A valine sits on an exposed helix of this target, its small, greasy side chain surrounded by two glutamates and a glutamine. The protein is a bacterial 1-acyl-sn-glycerol-3-phosphate acyltransferase, an enzyme of phospholipid synthesis, and the binder was a nanobody of 113 residues. All structures and outcomes here are a model's predictions, unverified by experiment.

Target sequence: MNAQRLADLLAILARLFCGATLRVAEDAAPVENVQRVYIPNHSSHLDFVVLWSALPRRLRRVTRPVAARDYWQKTALRRFLSVHVYRAILIEREHVSVHSNPIEQIMVEMGDDSLILFPEGTRGSGDEIGAFKSGVYHLAHRKPDLQYVPVYIENLNRVLPKGEILPLPLLCSITLGPPLQLEEGESKAAFLTRLRDAVVALKENTE

Starting nanobody: QVQLQESGGGLVQPGGSLRLSCAASGTTIKDRAMGWYRQAPGKERELVASISSRGRPSYAESVEGRFTISRDNVKNTLYLQMNSLKPEDTAMYYCRDFNTNSWGQGTQVTVSS

Here is the predicted structure of the unmutated complex.
Amino acid sequence: MNAQRLADLLAILARLFCGATLRVAEDAAPVENVQRVYIPNHSSHLDFVVLWSALPRRLRRVTRPVAARDYWQKTALRRFLSVHVYRAILIEREHVSVHSNPIEQIMVEMGDDSLILFPEGTRGSGDEIGAFKSGVYHLAHRKPDLQYVPVYIENLNRVLPKGEILPLPLLCSITLGPPLQLEEGESKAAFLTRLRDAVVALKENTE
Amino acid sequence: QVQLQESGGGLVQPGGSLRLSCAASGTTIKDRAMGWYRQAPGKERELVASISSRGRPSYAESVEGRFTISRDNVKNTLYLQMNSLKPEDTAMYYCRDFNTNSWGQGTQVTVSS
Repeated sequence: MNAQRLADLLAILARLFCGATLRVAEDAAPVENVQRVYIPNHSSHLDFVVLWSALPRRLRRVTRPVAARDYWQKTALRRFLSVHVYRAILIEREHVSVHSNPIEQIMVEMGDDSLILFPEGTRGSGDEIGAFKSGVYHLAHRKPDLQYVPVYIENLNRVLPKGEILPLPLLCSITLGPPLQLEEGESKAAFLTRLRDAVVALKENTE
Repeated sequence: QVQLQESGGGLVQPGGSLRLSCAASGTTIKDRAMGWYRQAPGKERELVASISSRGRPSYAESVEGRFTISRDNVKNTLYLQMNSLKPEDTAMYYCRDFNTNSWGQGTQVTVSS
């Protein structure tokens, strides 16, 4: 079984177990030949799996998650999945050197592919919707044609009312918002705030 | 354990050519994003050429049209063909595997009249 067939199988299984529903705002539909950066509200190590699995197959093949190297290289299974199945771009969180620029790595590794990039990069998240790192702005500045798609992932797998627990798979709602681009002359703070506000708006509109 | 070993540097006259090699061991470079960096004395290390996991090359403006990056999956070796060399190209050249974040030890290229 080659890695591509395994990736397709795992995506099908993830969709079946998560019950993921993809909600797409006007003009946010996944589009071929447009380079996009999906910015989800969560930053846990597995949140990209849900989003990645919900994408159409053709887009999964050209969309690479950015994820923490220390977590995804820790076991042989994680290394295999991250490298061959998800094709993740693995970046260092704690030992960044002058010669090891994560934005440069991301740009080279992504090539013409799209990304899944968490709001706080690969560092552990404290909040669901926290402050965005300057790295998102630096990427936008280096590649102005990138479209940034705010994404809200809501985990719908819940204990039923009063003592009813069903052995259900994780239920997920994934909402894609309208794409944003860095505007000419827009400051780092303005862009990051506008992007964060777009994700927050999706949260308030999901119900 | 990934090891990268550069070779092919040397002294060359302006307008000349060199071909740098980066032999990889401990991993395969097939379908890997790889790059060549250079560092001139007193300057920061800069990316001059890269090849994506899909094989698409990219070049810095200062070397575009003169340098060609390629790889040989059978020999597990990354190449940088450098033509029309200029004195400004004088630097230590480093090979990098982005997937493992591995660097070679470098090979010196000197372009002088």

Residues are numbered sequentially along each chain, with no antibody numbering scheme. That valine, the target's Val108, lay against the binder's Ala33, Ser50 and Phe98. The binder's CDR2 loop reached toward the target's Asp112 and Asp113, while its framework met the target's His99 and Glu104. Every substitution below was made in the binder, and the starting design served as the first running best.

## Variant 1: positions 52 and 98

Ser52→Asn in CDR2 and Phe98→Trp in CDR3 together came out far behind in the prediction. Ser52 had only grazed the target's Val108, whereas Phe98 had rested on Gln105, Val108 and Glu109, with its backbone hydrogen-bonded to Arg69 and Gln105. Both replacements were larger, and the model could no longer place the nanobody reliably, leaving no new contacts to interpret.

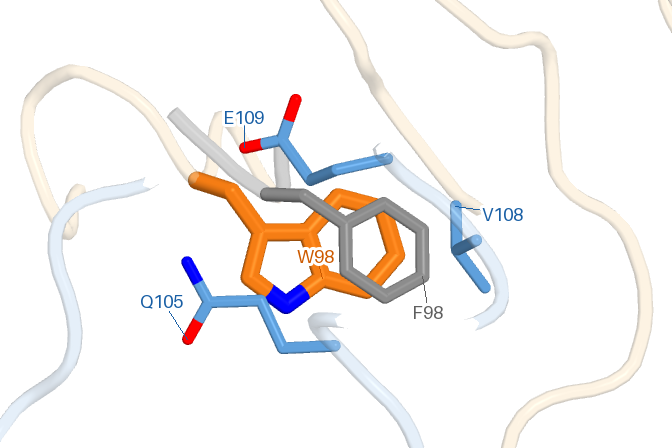
Phe98→Trp beside Gln105, Val108 and Glu109, with the old side chain in gray, the new one in orange and the target's residues in blue. In every panel, a dashed line is a polar contact in that particular model; the text goes by what most predictions agree on, which may be fewer bonds.

## Variant 2: tryptophan at 98

With Phe98→Trp alone, predicted affinity fell sharply. Again no trustworthy binding arrangement emerged, so the tryptophan was enough to unsettle the starting design. Its double ring may have fitted poorly where phenylalanine had lain against the target's helix.

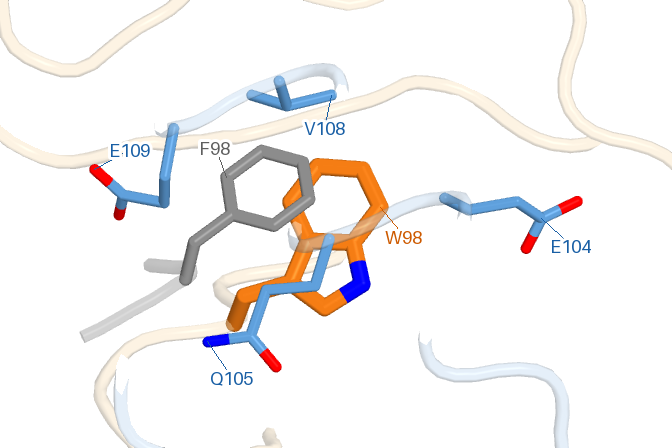
Phe98→Trp with the target's Glu104, Gln105, Val108 and Glu109.

## Variant 3: two aspartates in CDR2

Ser53→Asp and Arg54→Asp made the modelled interaction weaker. Ser53 had brushed the target's Arg64 and Arg87; Asp53 formed a salt bridge with Arg64 but also pressed against the like-charged Glu109. Arg54 had formed a salt bridge with the target's Asp113 and a hydrogen bond to the backbone of Arg61, and Asp54 kept neither.

The nanobody also shifted, and its Arg45, Leu47 and Arg56 lost their packing. Arg56 found the target's Glu109 backbone but ended up near the positive Arg64 and Arg87. The new salt bridge apparently could not pay for all this.

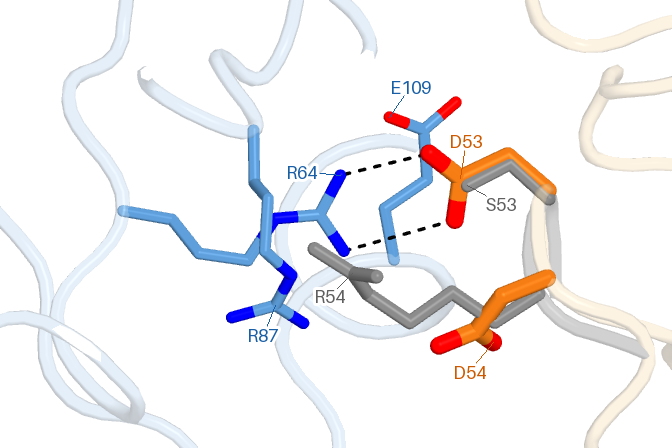
Ser53→Asp and Arg54→Asp near the target's Arg64, Arg87 and Glu109, with the old binder laid onto the new pose.

## Variant 4: tyrosine at 31

Asp31→Tyr, in CDR1, put the design far behind in the prediction. The aspartate had no lasting contact with the target, yet exchanging it for a bulky ring left the whole placement uncertain. The contacts offer no explanation.

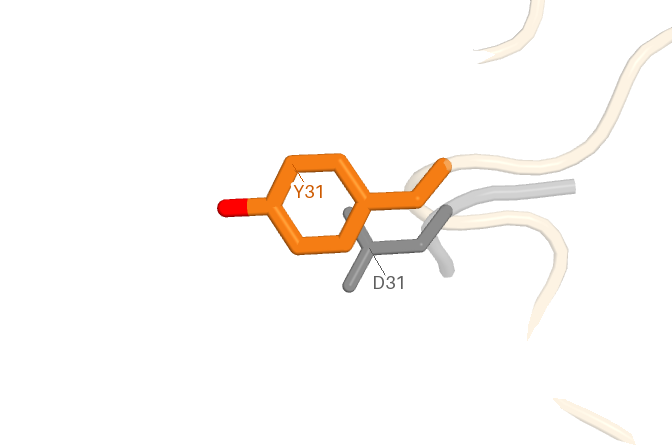
Asp31→Tyr, with no target residue close enough to be drawn.

## Variant 5: glycine at 98

The modelled interaction became much weaker with Phe98→Gly, and the nanobody had no dependable position. Glycine removed the ring that had covered the target's Gln105, Val108 and Glu109. It also makes a backbone more flexible, so CDR3 probably lost both packing surface and some of its shape.

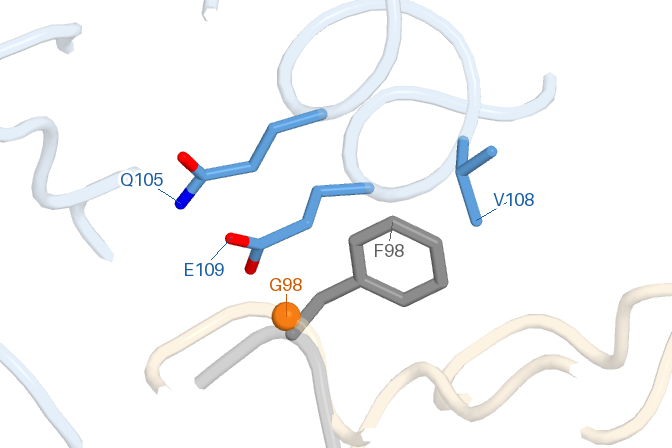
Phe98→Gly by the target's Gln105, Val108 and Glu109, with the variant laid onto the earlier design's pose.

## Variant 6: two acids in CDR3

Thr100→Glu with Asn101→Asp raised predicted affinity, and both were carried forward in the new running best. Before and after, these positions only skimmed the target's Arg69. Position 101 also stayed loosely beside the target's Ser100 and lost a faint contact with Glu92.

Negative charge near an arginine can help at a distance, which may be the reason, but no salt bridge appeared. Neither substitution was tested alone, so the credit belongs to the pair.

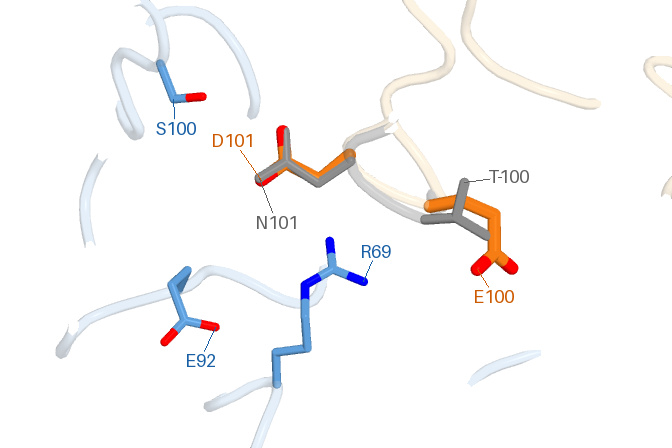
Thr100→Glu and Asn101→Asp with the target's Arg69, Glu92 and Ser100.

## Variant 7: tyrosine at 98

Phe98→Tyr came out ahead in the prediction and joined the two acids in the running best. Tyrosine kept the packing on the target's Gln105, Val108 and Glu109. Its backbone also made a hydrogen bond to Arg69, which Phe98 had no longer shown in variant 6.

The added hydroxyl had no evident partner. Plausibly, a ring of the same shape with a polar tip suited a patch where valine is flanked by polar side chains.

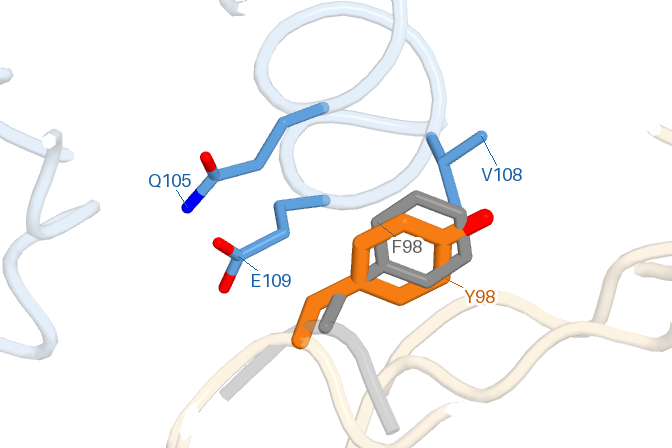
Phe98→Tyr against the target's Gln105, Val108 and Glu109.

## Variant 8: positions 52 and 54

Predicted affinity dropped steeply with Ser52→Asn and Arg54→Ser. Asn52, like the serine, hardly met the target's Val108 and Gly111. Ser54 lost the arginine's links to Asp113 and the Arg61 backbone and found nothing in their place.

Nearby, the binder's Ser53 gave up a hydrogen bond it had been making to the target's Arg87, and Arg56 stopped packing on Asp112. Much of CDR2 seemed to have loosened.

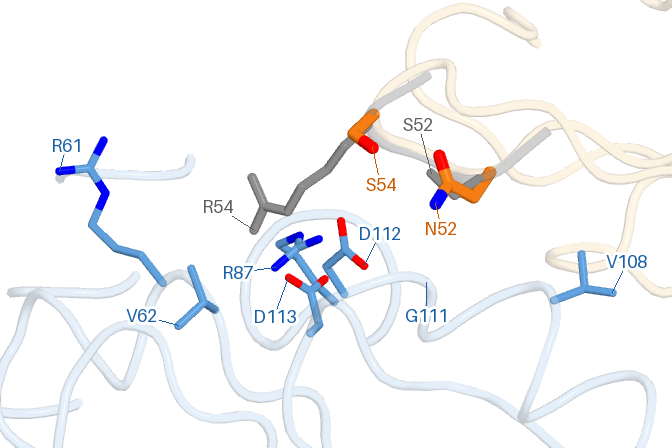
Ser52→Asn and Arg54→Ser among the target's Arg61, Val62, Arg87, Val108, Gly111, Asp112 and Asp113.

## Variant 9: positions 52 and 98 on the newer design

Combining Ser52→Asn with Tyr98→Trp greatly weakened the modelled interaction. Asn52 went from serine's light touch to packing on the target's Val108 and Glu109, with a hydrogen bond to the Glu109 backbone. Trp98 held on to Arg69, Gln105 and Val108 but no longer packed on Glu109.

Elsewhere, the binder's Arg96 gained a hydrogen bond to the target's His99 backbone, while Ser53 lost its bond to Arg87. New contacts were thus no guarantee of a better prediction.

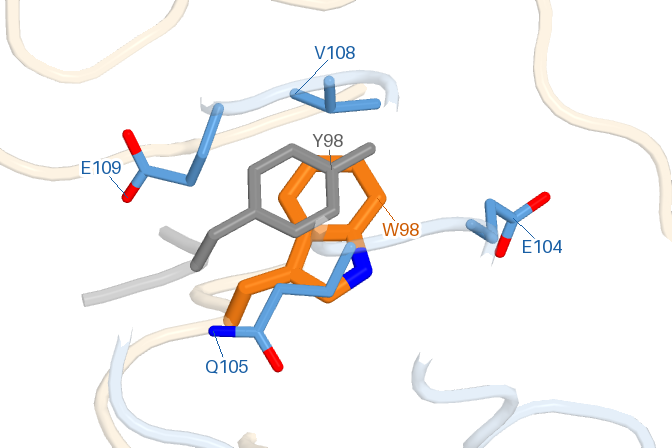
Tyr98→Trp with the target's Glu104, Gln105, Val108 and Glu109.

## Variant 10: positions 31 and 52

Asp31→Tyr plus Ser52→Asn came out behind in the prediction. Position 31 stayed clear of the target, and Asn52 added only a glancing contact with Glu109 to those with Val108 and Gly111. The backbone of the binder's Asn99 gained a hydrogen bond to the target's Gln73, but Arg56 lost its packing on Asp112. These small changes did not single out a cause.

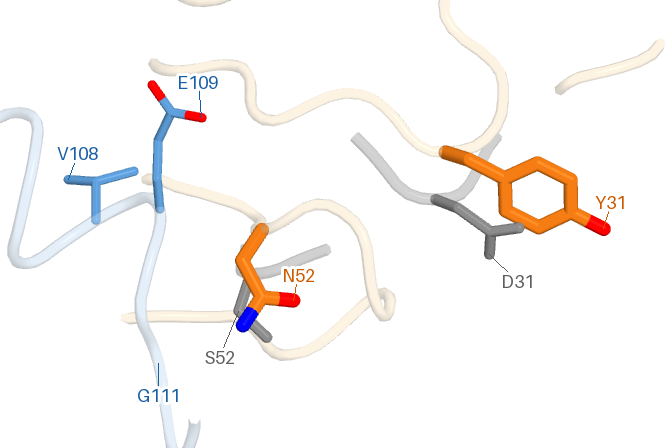
Asp31→Tyr and Ser52→Asn, with the target's Val108, Glu109 and Gly111.

## Variant 11: serine at 54

On its own, Arg54→Ser caused a large fall in predicted affinity. The salt bridge to the target's Asp113 and the hydrogen bond to the Arg61 backbone disappeared, as did the neighbouring bond from Ser53 to Arg87.

Arg54 had been close to the target's like-charged Arg87, but relieving that repulsion evidently did not compensate. Serine, like aspartate earlier, probably lacked the reach and positive charge needed here. This substitution alone could account for the result of variant 8.

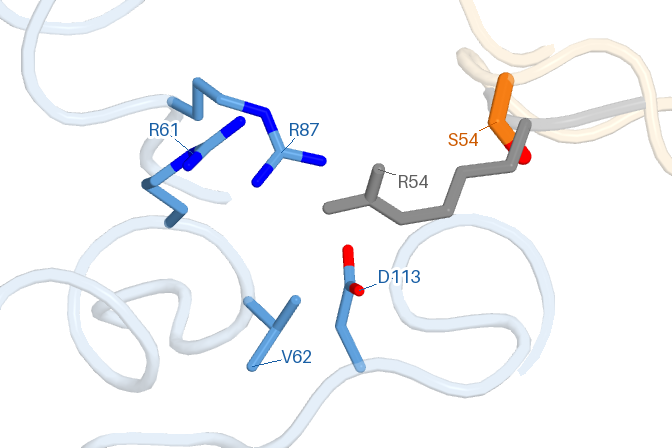
Arg54→Ser near the target's Arg61, Val62, Arg87 and Asp113.

## Variant 12: glycine at 33

Ala33→Gly, in CDR1, left the modelled interaction much weaker. Alanine's methyl group had nestled against the target's Val108 and Glu109, and glycine made no stable contact. New packing between the binder's Glu44 and the target's Val98 did not offset this. The methyl likely filled a small space at the heart of the interface, and it may also have steadied the backbone.

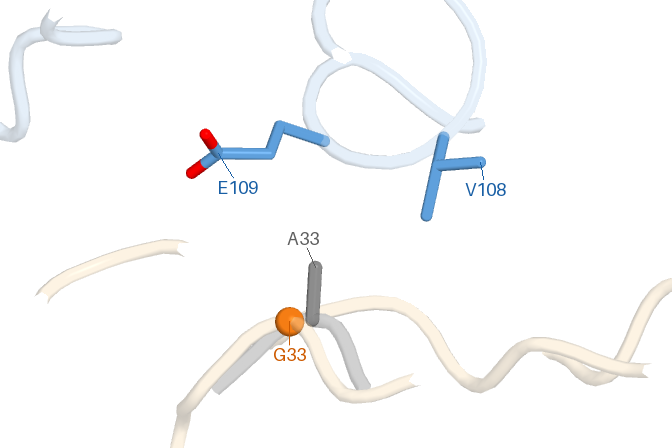
Ala33→Gly beside the target's Val108 and Glu109.

## Variant 13: tyrosine at 31 on the newer design

Predicted affinity fell when Asp31→Tyr was made alone on the running best, though less severely than in variant 4. Neither side chain engaged the target, so any reason is speculative, such as an effect on loop shape or overall charge. The setback resembled that of variant 10, leaving the role of Asn52 there unclear.

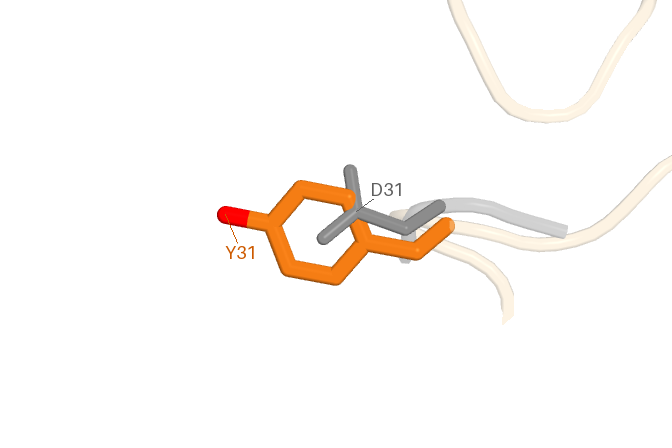
Asp31→Tyr, where no target residue lies near enough to be shown.

## Variant 14: tyrosine at 96

Arg96→Tyr, at the base of CDR3, came out a long way behind in the prediction. The arginine had lightly touched the target's His99, Ser100 and Gln105, and tyrosine kept none of these contacts. Such faint contacts hardly explain so large a loss; the arginine may have helped to support the loop.

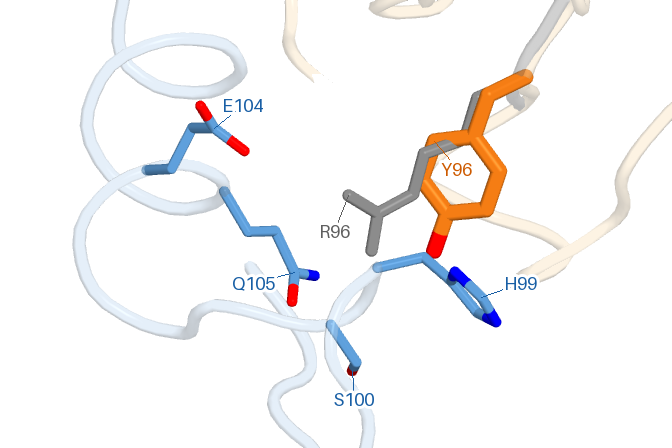
Arg96→Tyr with the target's His99, Ser100, Glu104 and Gln105.

## Variant 15: positions 52 and 100

With Ser52→Gln and Glu100→Asp, the modelled interaction weakened greatly. The longer Gln52 packed on the target's Gly111, which serine had only brushed. The shorter Asp100 traded a slight contact with Arg69 for a hydrogen bond to Gln73.

Meanwhile the binder's Ser53 lost its bond to the target's Arg87, and Arg56 lost its packing on Asp112. Glutamine may have nudged CDR2 out of place, but the two substitutions could not be separated.

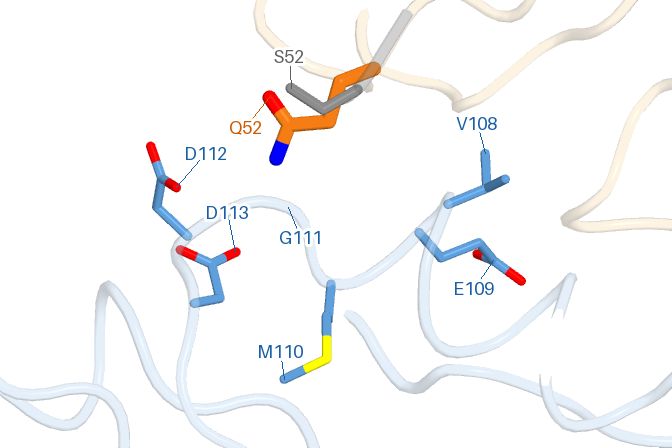
Ser52→Gln near the target's Val108, Glu109, Met110, Gly111, Asp112 and Asp113.

## Variant 16: positions 30 and 98

Lys30→Glu in CDR1, paired with Tyr98→Trp, sharply lowered predicted affinity. Position 30 made no steady contact in either form. Trp98 reproduced tyrosine's packing on the target's Gln105, Val108 and Glu109 and its backbone bond to Arg69.

The binder's Asp101 did come close to the target's like-charged Glu92, but the contacts otherwise explained little. Every variant containing Trp98 fared much worse, hinting that the larger ring was a poor fit even when it made the same contacts.

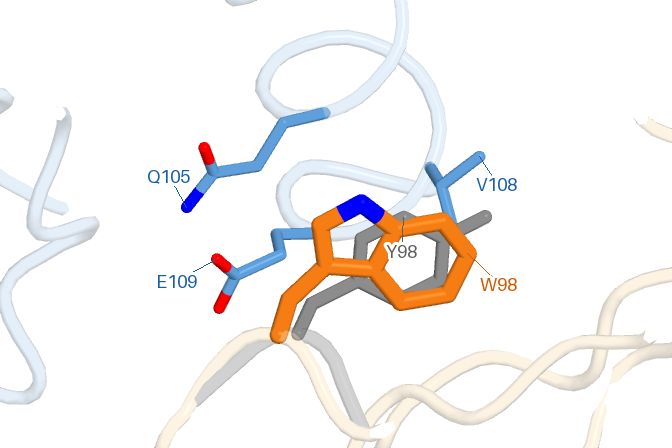
Tyr98→Trp against the target's Gln105, Val108 and Glu109.

## What the predictions favor

The best design overall was variant 7, carrying Phe98→Tyr, Thr100→Glu and Asn101→Asp. It came out far ahead of the start in the prediction, although the model was only moderately confident of its interface.

Final nanobody: QVQLQESGGGLVQPGGSLRLSCAASGTTIKDRAMGWYRQAPGKERELVASISSRGRPSYAESVEGRFTISRDNVKNTLYLQMNSLKPEDTAMYYCRDYNEDSWGQGTQVTVSS

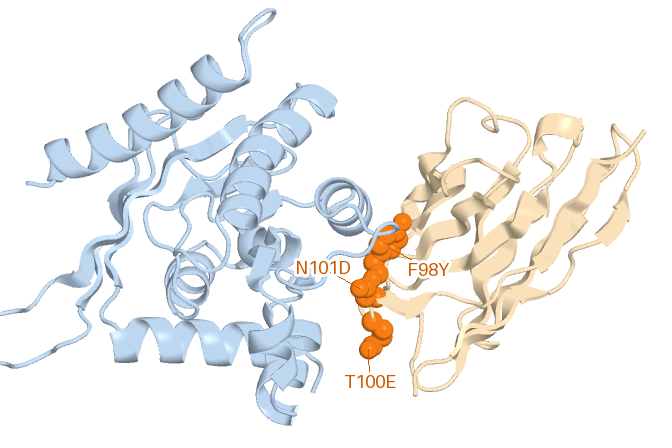
The whole final complex, with the target in pale blue, the binder in pale orange and the side chains that differ from the start as orange spheres.

The predictions favor covering the target's helix around Val108 with a single aromatic ring at binder position 98, preferably tyrosine, and alanine's methyl at 33. They favor a long, positive arginine at 54 to reach the target's Asp113 and Arg61 backbone, and the acidic pair Glu100 and Asp101 near its Arg69.

Other contacts were never tested by substitution. The binder's Tyr37 and Leu47 met the target's Glu104, Arg45 and Trp103 met His99, Ser50 met Val108, Arg56 paired with Asp112, and Asn99 engaged Arg69 and Val83.

The predictions argue against glycine at binder positions 33 or 98, tryptophan at 98, serine at 54, aspartates at both 53 and 54, and tyrosine at 31 or 96. Serine also looks the safer choice at 52, although larger residues there were only tried alongside other changes.